Biochemist: What surface does this 94-residue minibinder cover on its target, a pathogenicity island protein?

The target sequence, possibly a single domain, is: MRKFKLTNEQIEFLKEMYPDNELVQQVLNSGENGVFEIDVDTKIDFMDYIEDESVYWMDKHQEGTSKTHMLESIRDDIYYQTN

The starting binder is: SEEELKEELEKMSIEELKERLVESFSREVKVPSPHQILYVKYLLAGMPGDDEISEEEREEIKKARNVALKQFKKEGQIEVYLVAKALTRKRAKQ

Modelled complex:
């Protein structure tokens, strides 16, 4: 099991963007008060998904959008808190 | 198939994945972009910790990763893409 914190802004972003995504909802439901706990395999799959999404939201000039930057921050915060 | 390759890569060690990364990058990427070069460099060396680099360097690495991944997919450089993802997954598991 791996524990990490996310900011309220990051949590609200995930709720707004991915209300029907099973993996994201599994992560959001794993904890309360901005503290989450998931197994390693769920962490890996979630971080992989978040990475793919950050790439998807880049604009046509290969620049990060606000969505790209938020997704990158979520991925990095989890990585550095759990590695 | 792509799925078979993913399963094979999942079984590899970090050192095996690094070797596969160099081979696939050399074979599939004829004129690498600066972002692809930087991303592969950090994939091989390992991602630096928060205390090892400046915030500016961290942002540069993150941009290189995103741009390189998009370019690998866009240019049909499928094996290097899958190896990069597998190496990232393996390191996050540790």
């Amino acid at each position: 099991m791996r524990k990490f914190k996310l900011t309220n802004e990051q949590i609200e972003f995930l709720k707004e963007m991915y209300p029907d995504n099973e993996l994201v909802q599994q992560v959001l439901n794993s904890g309360e008060n901005g503290v989450f706990e998931i197994d390693v395999d769920t962490k890996i799959d979630f971080m992989d998904y978040i990475e793919d999404e950050s790439v998807y939201w880049m604009d046509k000039h290969q620049e990060g959008t606000s969505k790209t930057h938020m997704l990158e921050s979520i991925r990095d915060d989890i990585y550095y808190q759990t590695n | 198939s792509e799925e078979e390759l993913k399963e094979e890569l999942e079984k590899m060690s970090i050192e095996e994945l690094k070797e596969r990364l160099v081979e696939s990058f050399s074979r599939e990427v004829k004129v690498p972009s600066p972002h692809q070069i930087l991303y592969v460099k950090y994939l091989l060396a390992g991602m630096p910790g928060d205390d090892e680099i400046s915030e500016e360097e961290r942002e540069e690495i993150k941009k290189a990763r995103n741009v390189a991944l998009k370019q690998f997919k866009k240019e049909g450089q499928i094996e290097v893409y899958l190896v990069a993802k597998a190496l990232t997954r393996k390191r996050a598991k540790q």

Structural biologist: It covers a mostly helical face, rich in acidic residues with hydrophobic patches between them, mainly using its fourth and fifth helices and a loop. All structures and binding outcomes here are computed, with no measurements behind them. Each trial is compared with the reference, the best design so far.

Biochemist: Binder R65, on helix 4, forms a salt bridge with target E51 and lies against the like-charged target R75. What does R65Y do?

Structural biologist: It is predicted to be very harmful, leaving no reliable binding pose. Losing the bridge probably outweighs any relief from repulsion.

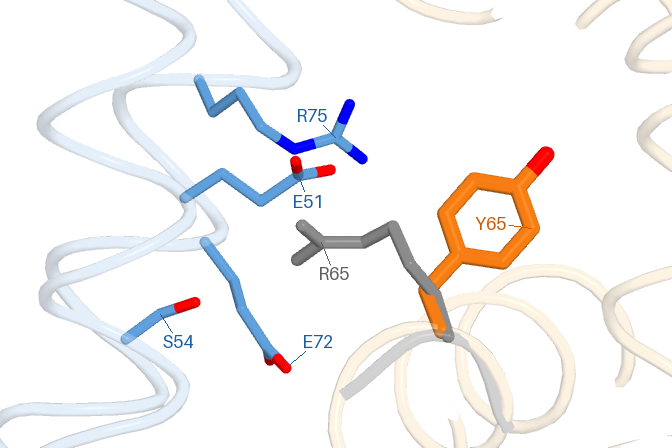
R65Y is overlaid on the earlier pose, with the old side chain gray, the new one orange, and target E51, S54, E72 and R75 blue. Dashes in these pictures mark polar contacts in a single prediction; the text counts only contacts that most of the models share.

Biochemist: On the same helix, L69 rests against target E51 and V55. Could L69K suit that spot?

Structural biologist: The substitution is computed to be strongly unfavorable, and the binder cannot be confidently placed. Despite the nearby acids, covering target V55 may require a compact hydrophobic group.

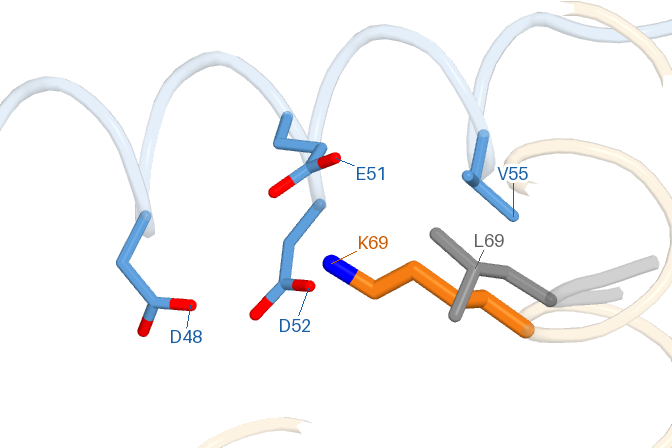
L69K is shown with target D48, E51, D52 and V55.

Biochemist: Binder K85, on helix 5, pairs with target D48, E51 and D52. What about K85R?

Structural biologist: That is predicted to be very harmful, with no dependable complex. The charge is unchanged, so arginine's broader tip may fit this acidic cluster poorly.

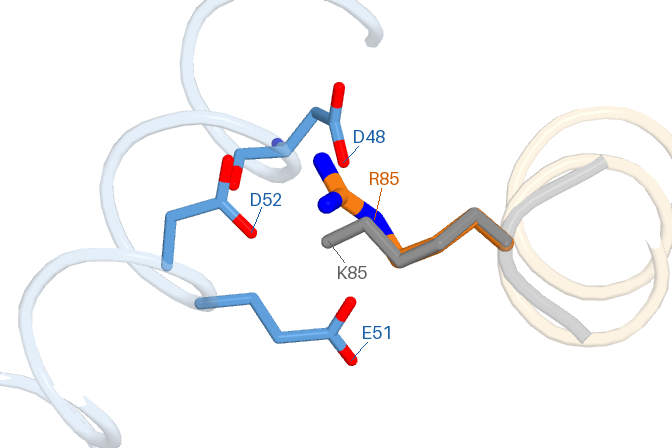
K85R is overlaid on the earlier pose beside target D48, E51 and D52.

Biochemist: D50P/K62R changes a loop residue touching target Y80, and a helix 4 lysine that touches target E72 and bridges to D76. How does it fare?

Structural biologist: The pair is computed to be highly unfavorable. No clear pose emerges, and this trial cannot separate the two effects.

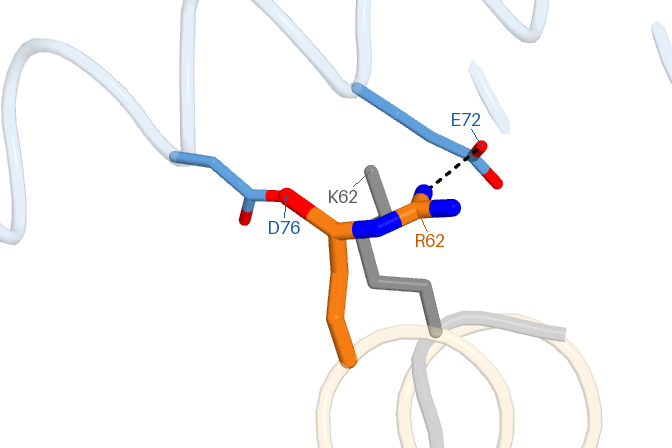
K62R appears with target E72 and D76.

Biochemist: What if K85H replaces the lysine among the target's three acids?

Structural biologist: It is predicted to be severely harmful, leaving the placement uncertain. Histidine is shorter and mostly neutral, so it probably cannot maintain those bridges.

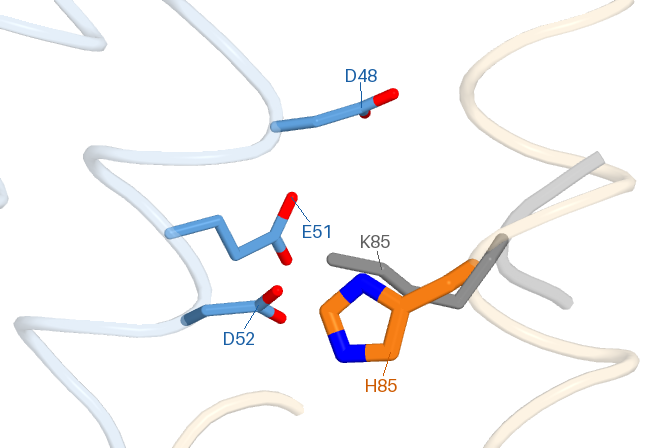
K85H is drawn with target D48, E51 and D52.

Biochemist: On binder helix 5, R89 lies against target I44 and bridges to D45 and D48. What follows from R89L?

Structural biologist: The change is computed to be strongly unfavorable, without a convincing pose. Leucine could cover I44 but cannot pair with acids, which suggests the charge matters.

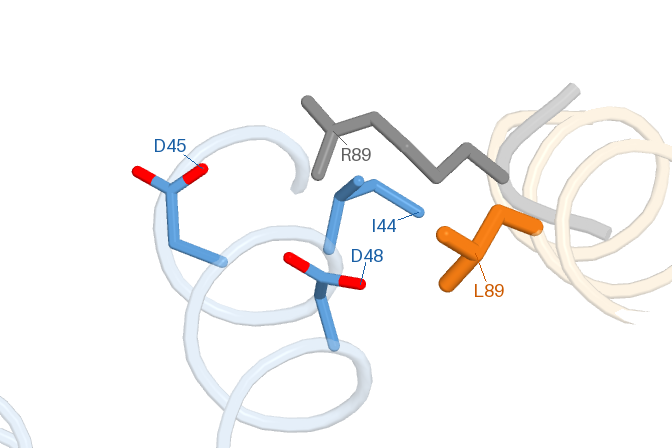
R89L is shown beside target I44, D45 and D48.

Biochemist: R65D reverses the charge next to target E51 and R75. What happens?

Structural biologist: Reversal is predicted to be very harmful, and the complex is unresolved. Aspartate might complement R75, but it is short and would likely repel E51.

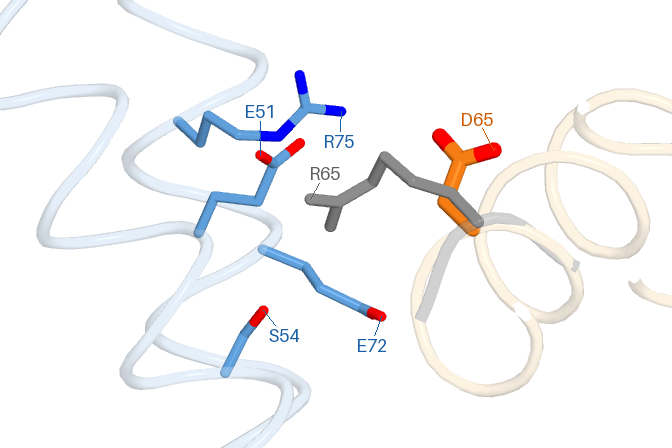
R65D is overlaid on the earlier pose with target E51, S54, E72 and R75.

Biochemist: And Q71Y/K85N? The helix 4 glutamine hydrogen-bonds to target Q62, while the lysine meets the acidic cluster.

Structural biologist: Together they are computed to be highly unfavorable, giving no trustworthy pose. Losing the lysine could suffice, though the tyrosine's share is unknown.

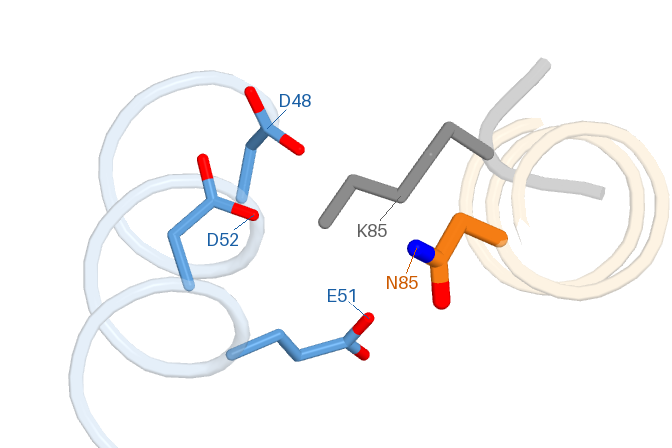
K85N appears beside target D48, E51 and D52.

Biochemist: At the end of binder helix 5, K93 touches target V40 and I44, and its backbone hydrogen-bonds to target R2. What does K93R do?

Structural biologist: It is predicted to be helpful and is carried into the reference. Arginine keeps those contacts and adds a salt bridge to target D41, plausibly through its longer reach.

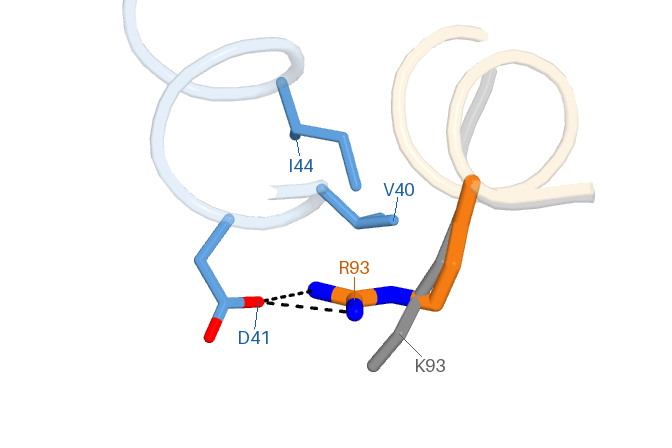
K93R is shown with target V40, D41 and I44.

Biochemist: M47F/K85I alters a loop methionine that grazes target Y79 and Y80, plus the lysine at the acidic cluster. How does it compare?

Structural biologist: It is computed to be strongly unfavorable, with no settled pose. Isoleucine cannot offset the acids' charge, a likely cause, although neither substitution is isolated.

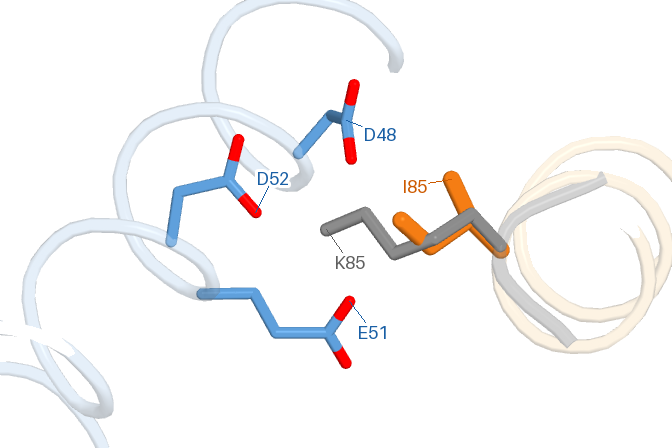
K85I is overlaid on the earlier pose near target D48, E51 and D52.

Biochemist: K85A/A92I changes that lysine and a helix 5 alanine, which touches target M47 and bonds through its backbone to target K43. What is the result?

Structural biologist: This pair is predicted to be very harmful, and no reliable complex results. The missing bridges may explain it, and crowding by isoleucine could contribute.

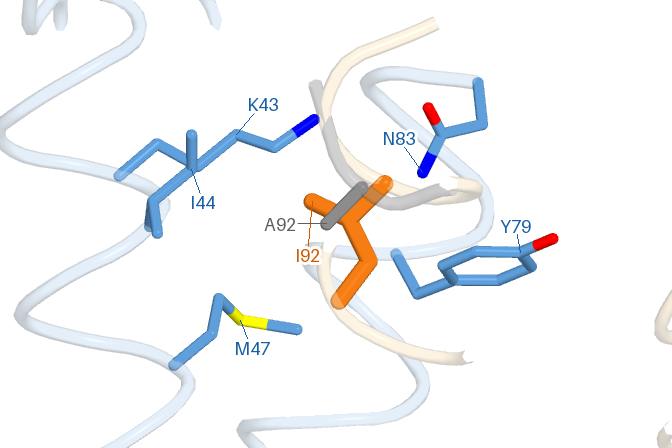
A92I is drawn with target K43, I44, M47, Y79 and N83.

Biochemist: In the reference, binder R65 now bridges to target E51 and D76, still beside R75. What about R65H?

Structural biologist: Histidine is computed to be highly unfavorable. It hydrogen-bonds to target E51 and R75, but the binder shifts. Its N66 and K70 find new partners, while its P48 loses a backbone bond to target Y80 and its K63 a bridge to target E63. Hydrogen bonds seem a poor replacement for arginine's charge and reach.

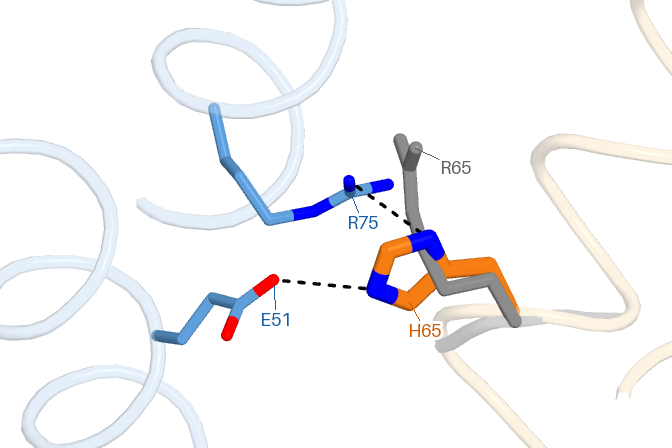
R65H is shown with target E51 and R75, the old binder overlaid on the new pose.

Biochemist: D50W/A92K changes the loop contact with target Y80 and the alanine beside target K43 and M47. How does that go?

Structural biologist: It is predicted to be severely harmful, with the binder's position undetermined. Either larger side chain might crowd the interface, but there are no contacts to confirm that.

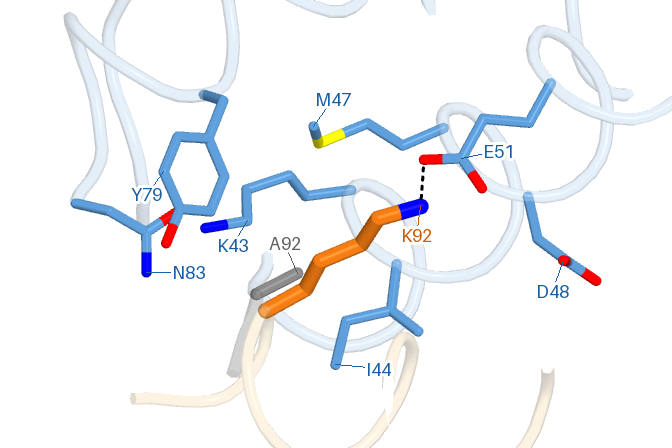
A92K appears with target K43, I44, M47, D48, E51, Y79 and N83.

Biochemist: And D50P/N66V? Binder D50 touches target Y80, while N66, on helix 4, hydrogen-bonds to target S54 and E72 and touches V55 and M58.

Structural biologist: The combination is computed to be favorable, and both substitutions join the reference. Proline stays against Y80, and valine nestles among target S54, V55, M58, T68 and E72. Binder R58 gains bridges to target D76 and D77, binder R65 trades D76 for E72, and binder K63 and Q71 lose polar contacts.

Valine may suit this partly hydrophobic patch and proline may steady the loop, but neither earns separate credit. Proline's presence here does cast suspicion on K62R in the earlier pair.

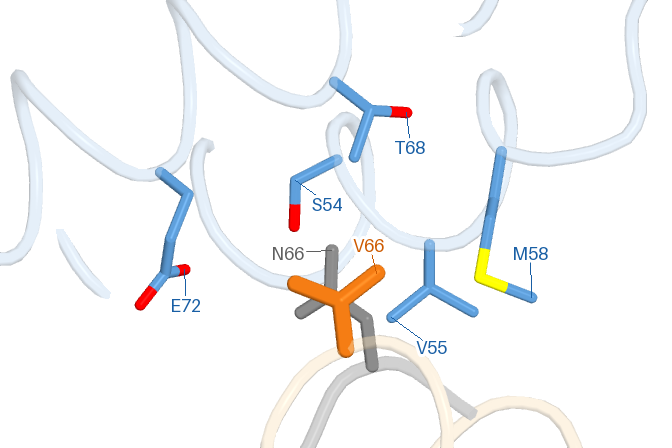
N66V is shown among target S54, V55, M58, T68 and E72.

Biochemist: With that proline against target Y80, what does P50Y do?

Structural biologist: It is predicted to be harmless but no real gain, so the reference keeps proline. Tyrosine also touches Y80. Binder R58 loses its bridges while R89 gains one to target D45, so the changes may roughly cancel.

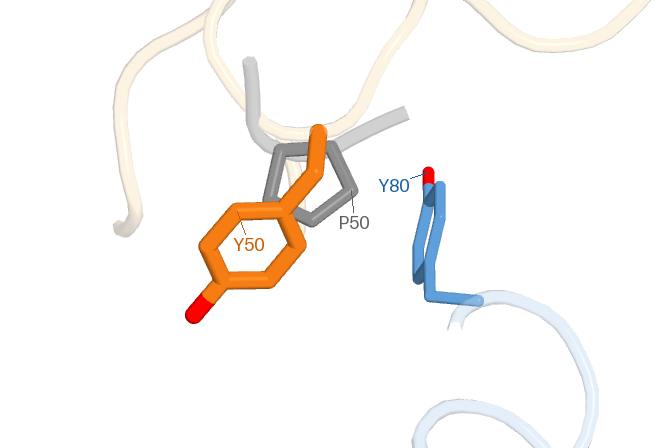
P50Y is drawn beside target Y80.

Biochemist: Binder R65 now pairs with target E51 and E72. How does R65Y fare in this setting?

Structural biologist: Again it is computed to be strongly unfavorable, lacking a credible pose. The need for a long, positive side chain appears to persist.

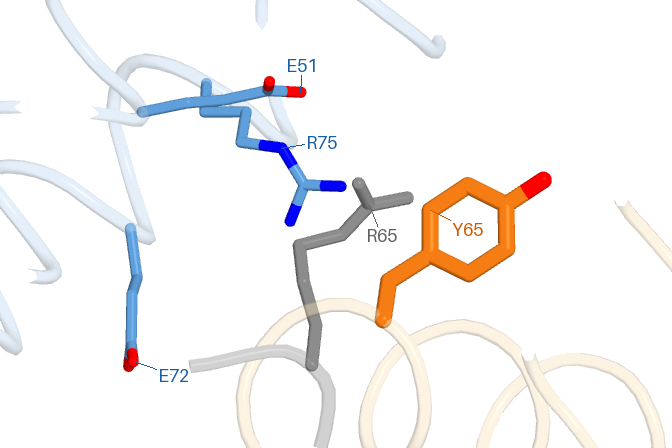
R65Y appears with target E51, E72 and R75.

Biochemist: On binder helix 5, R91 hydrogen-bonds through its backbone to target N83. What about R91L?

Structural biologist: Leucine is predicted to be helpful and enters the reference. The backbone bond remains. Elsewhere, binder M47 gains a backbone bond to target Y79 and binder R58 settles against target D76 and Y80, while some contacts lapse, including binder R65's bridge to E72. Leucine adds no contact itself, so the cause is unclear.

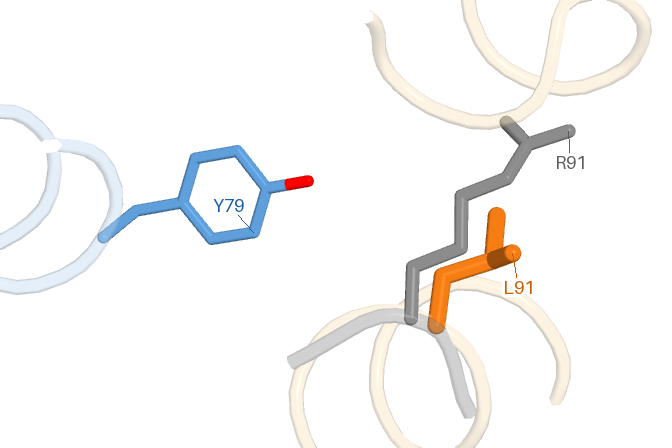
R91L is shown with target Y79.

Biochemist: What happens with L69F, where the binder's leucine meets target E51 and V55?

Structural biologist: It is computed to be highly unfavorable, with no well-defined complex. Taken with L69K, this suggests that shape matters here as well as hydrophobicity.

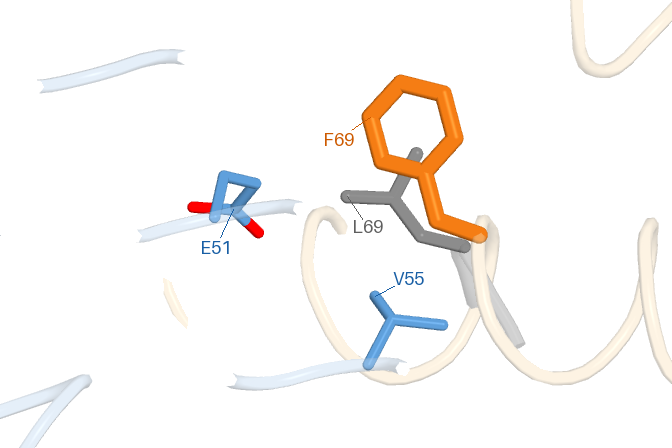
L69F is drawn beside target E51 and V55.

Biochemist: Which design ranks highest overall?

Structural biologist: The one carrying D50P/N66V/R91L/K93R. It is predicted to bind far better than the start, with a confidently modelled interface.

Its sequence is: SEEELKEELEKMSIEELKERLVESFSREVKVPSPHQILYVKYLLAGMPGPDEISEEEREEIKKARVVALKQFKKEGQIEVYLVAKALTRKLARQ

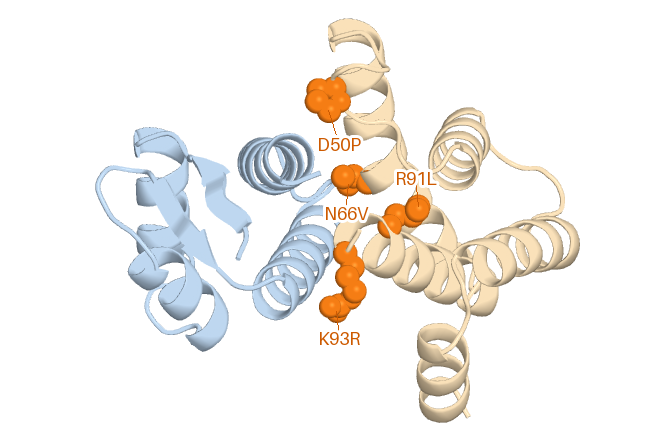
The whole final complex shows the target in pale blue and the binder in pale orange, with side chains that differ from the start as orange spheres.

Biochemist: So what does this target want from a binder?

Structural biologist: The predictions favor particular positive side chains facing its acids: lysine at binder position 85 for target D48, E51 and D52, and arginines at 65 for E51, at 89 for D48 and at 93 for D41. Between the charges, they favor compact hydrophobic groups around target V55, namely leucine at binder position 69 and valine at 66, the latter seen only alongside proline at 50. Position 50 accepts proline or tyrosine against target Y80, and leucine is preferred to arginine at 91.

They argue against removing the charge at binder positions 65, 85 or 89, and against a charged or aromatic residue at 69. Similar side chains also need judging site by site, since exchanging lysine for arginine is predicted to be helpful at 93 and very harmful at 85.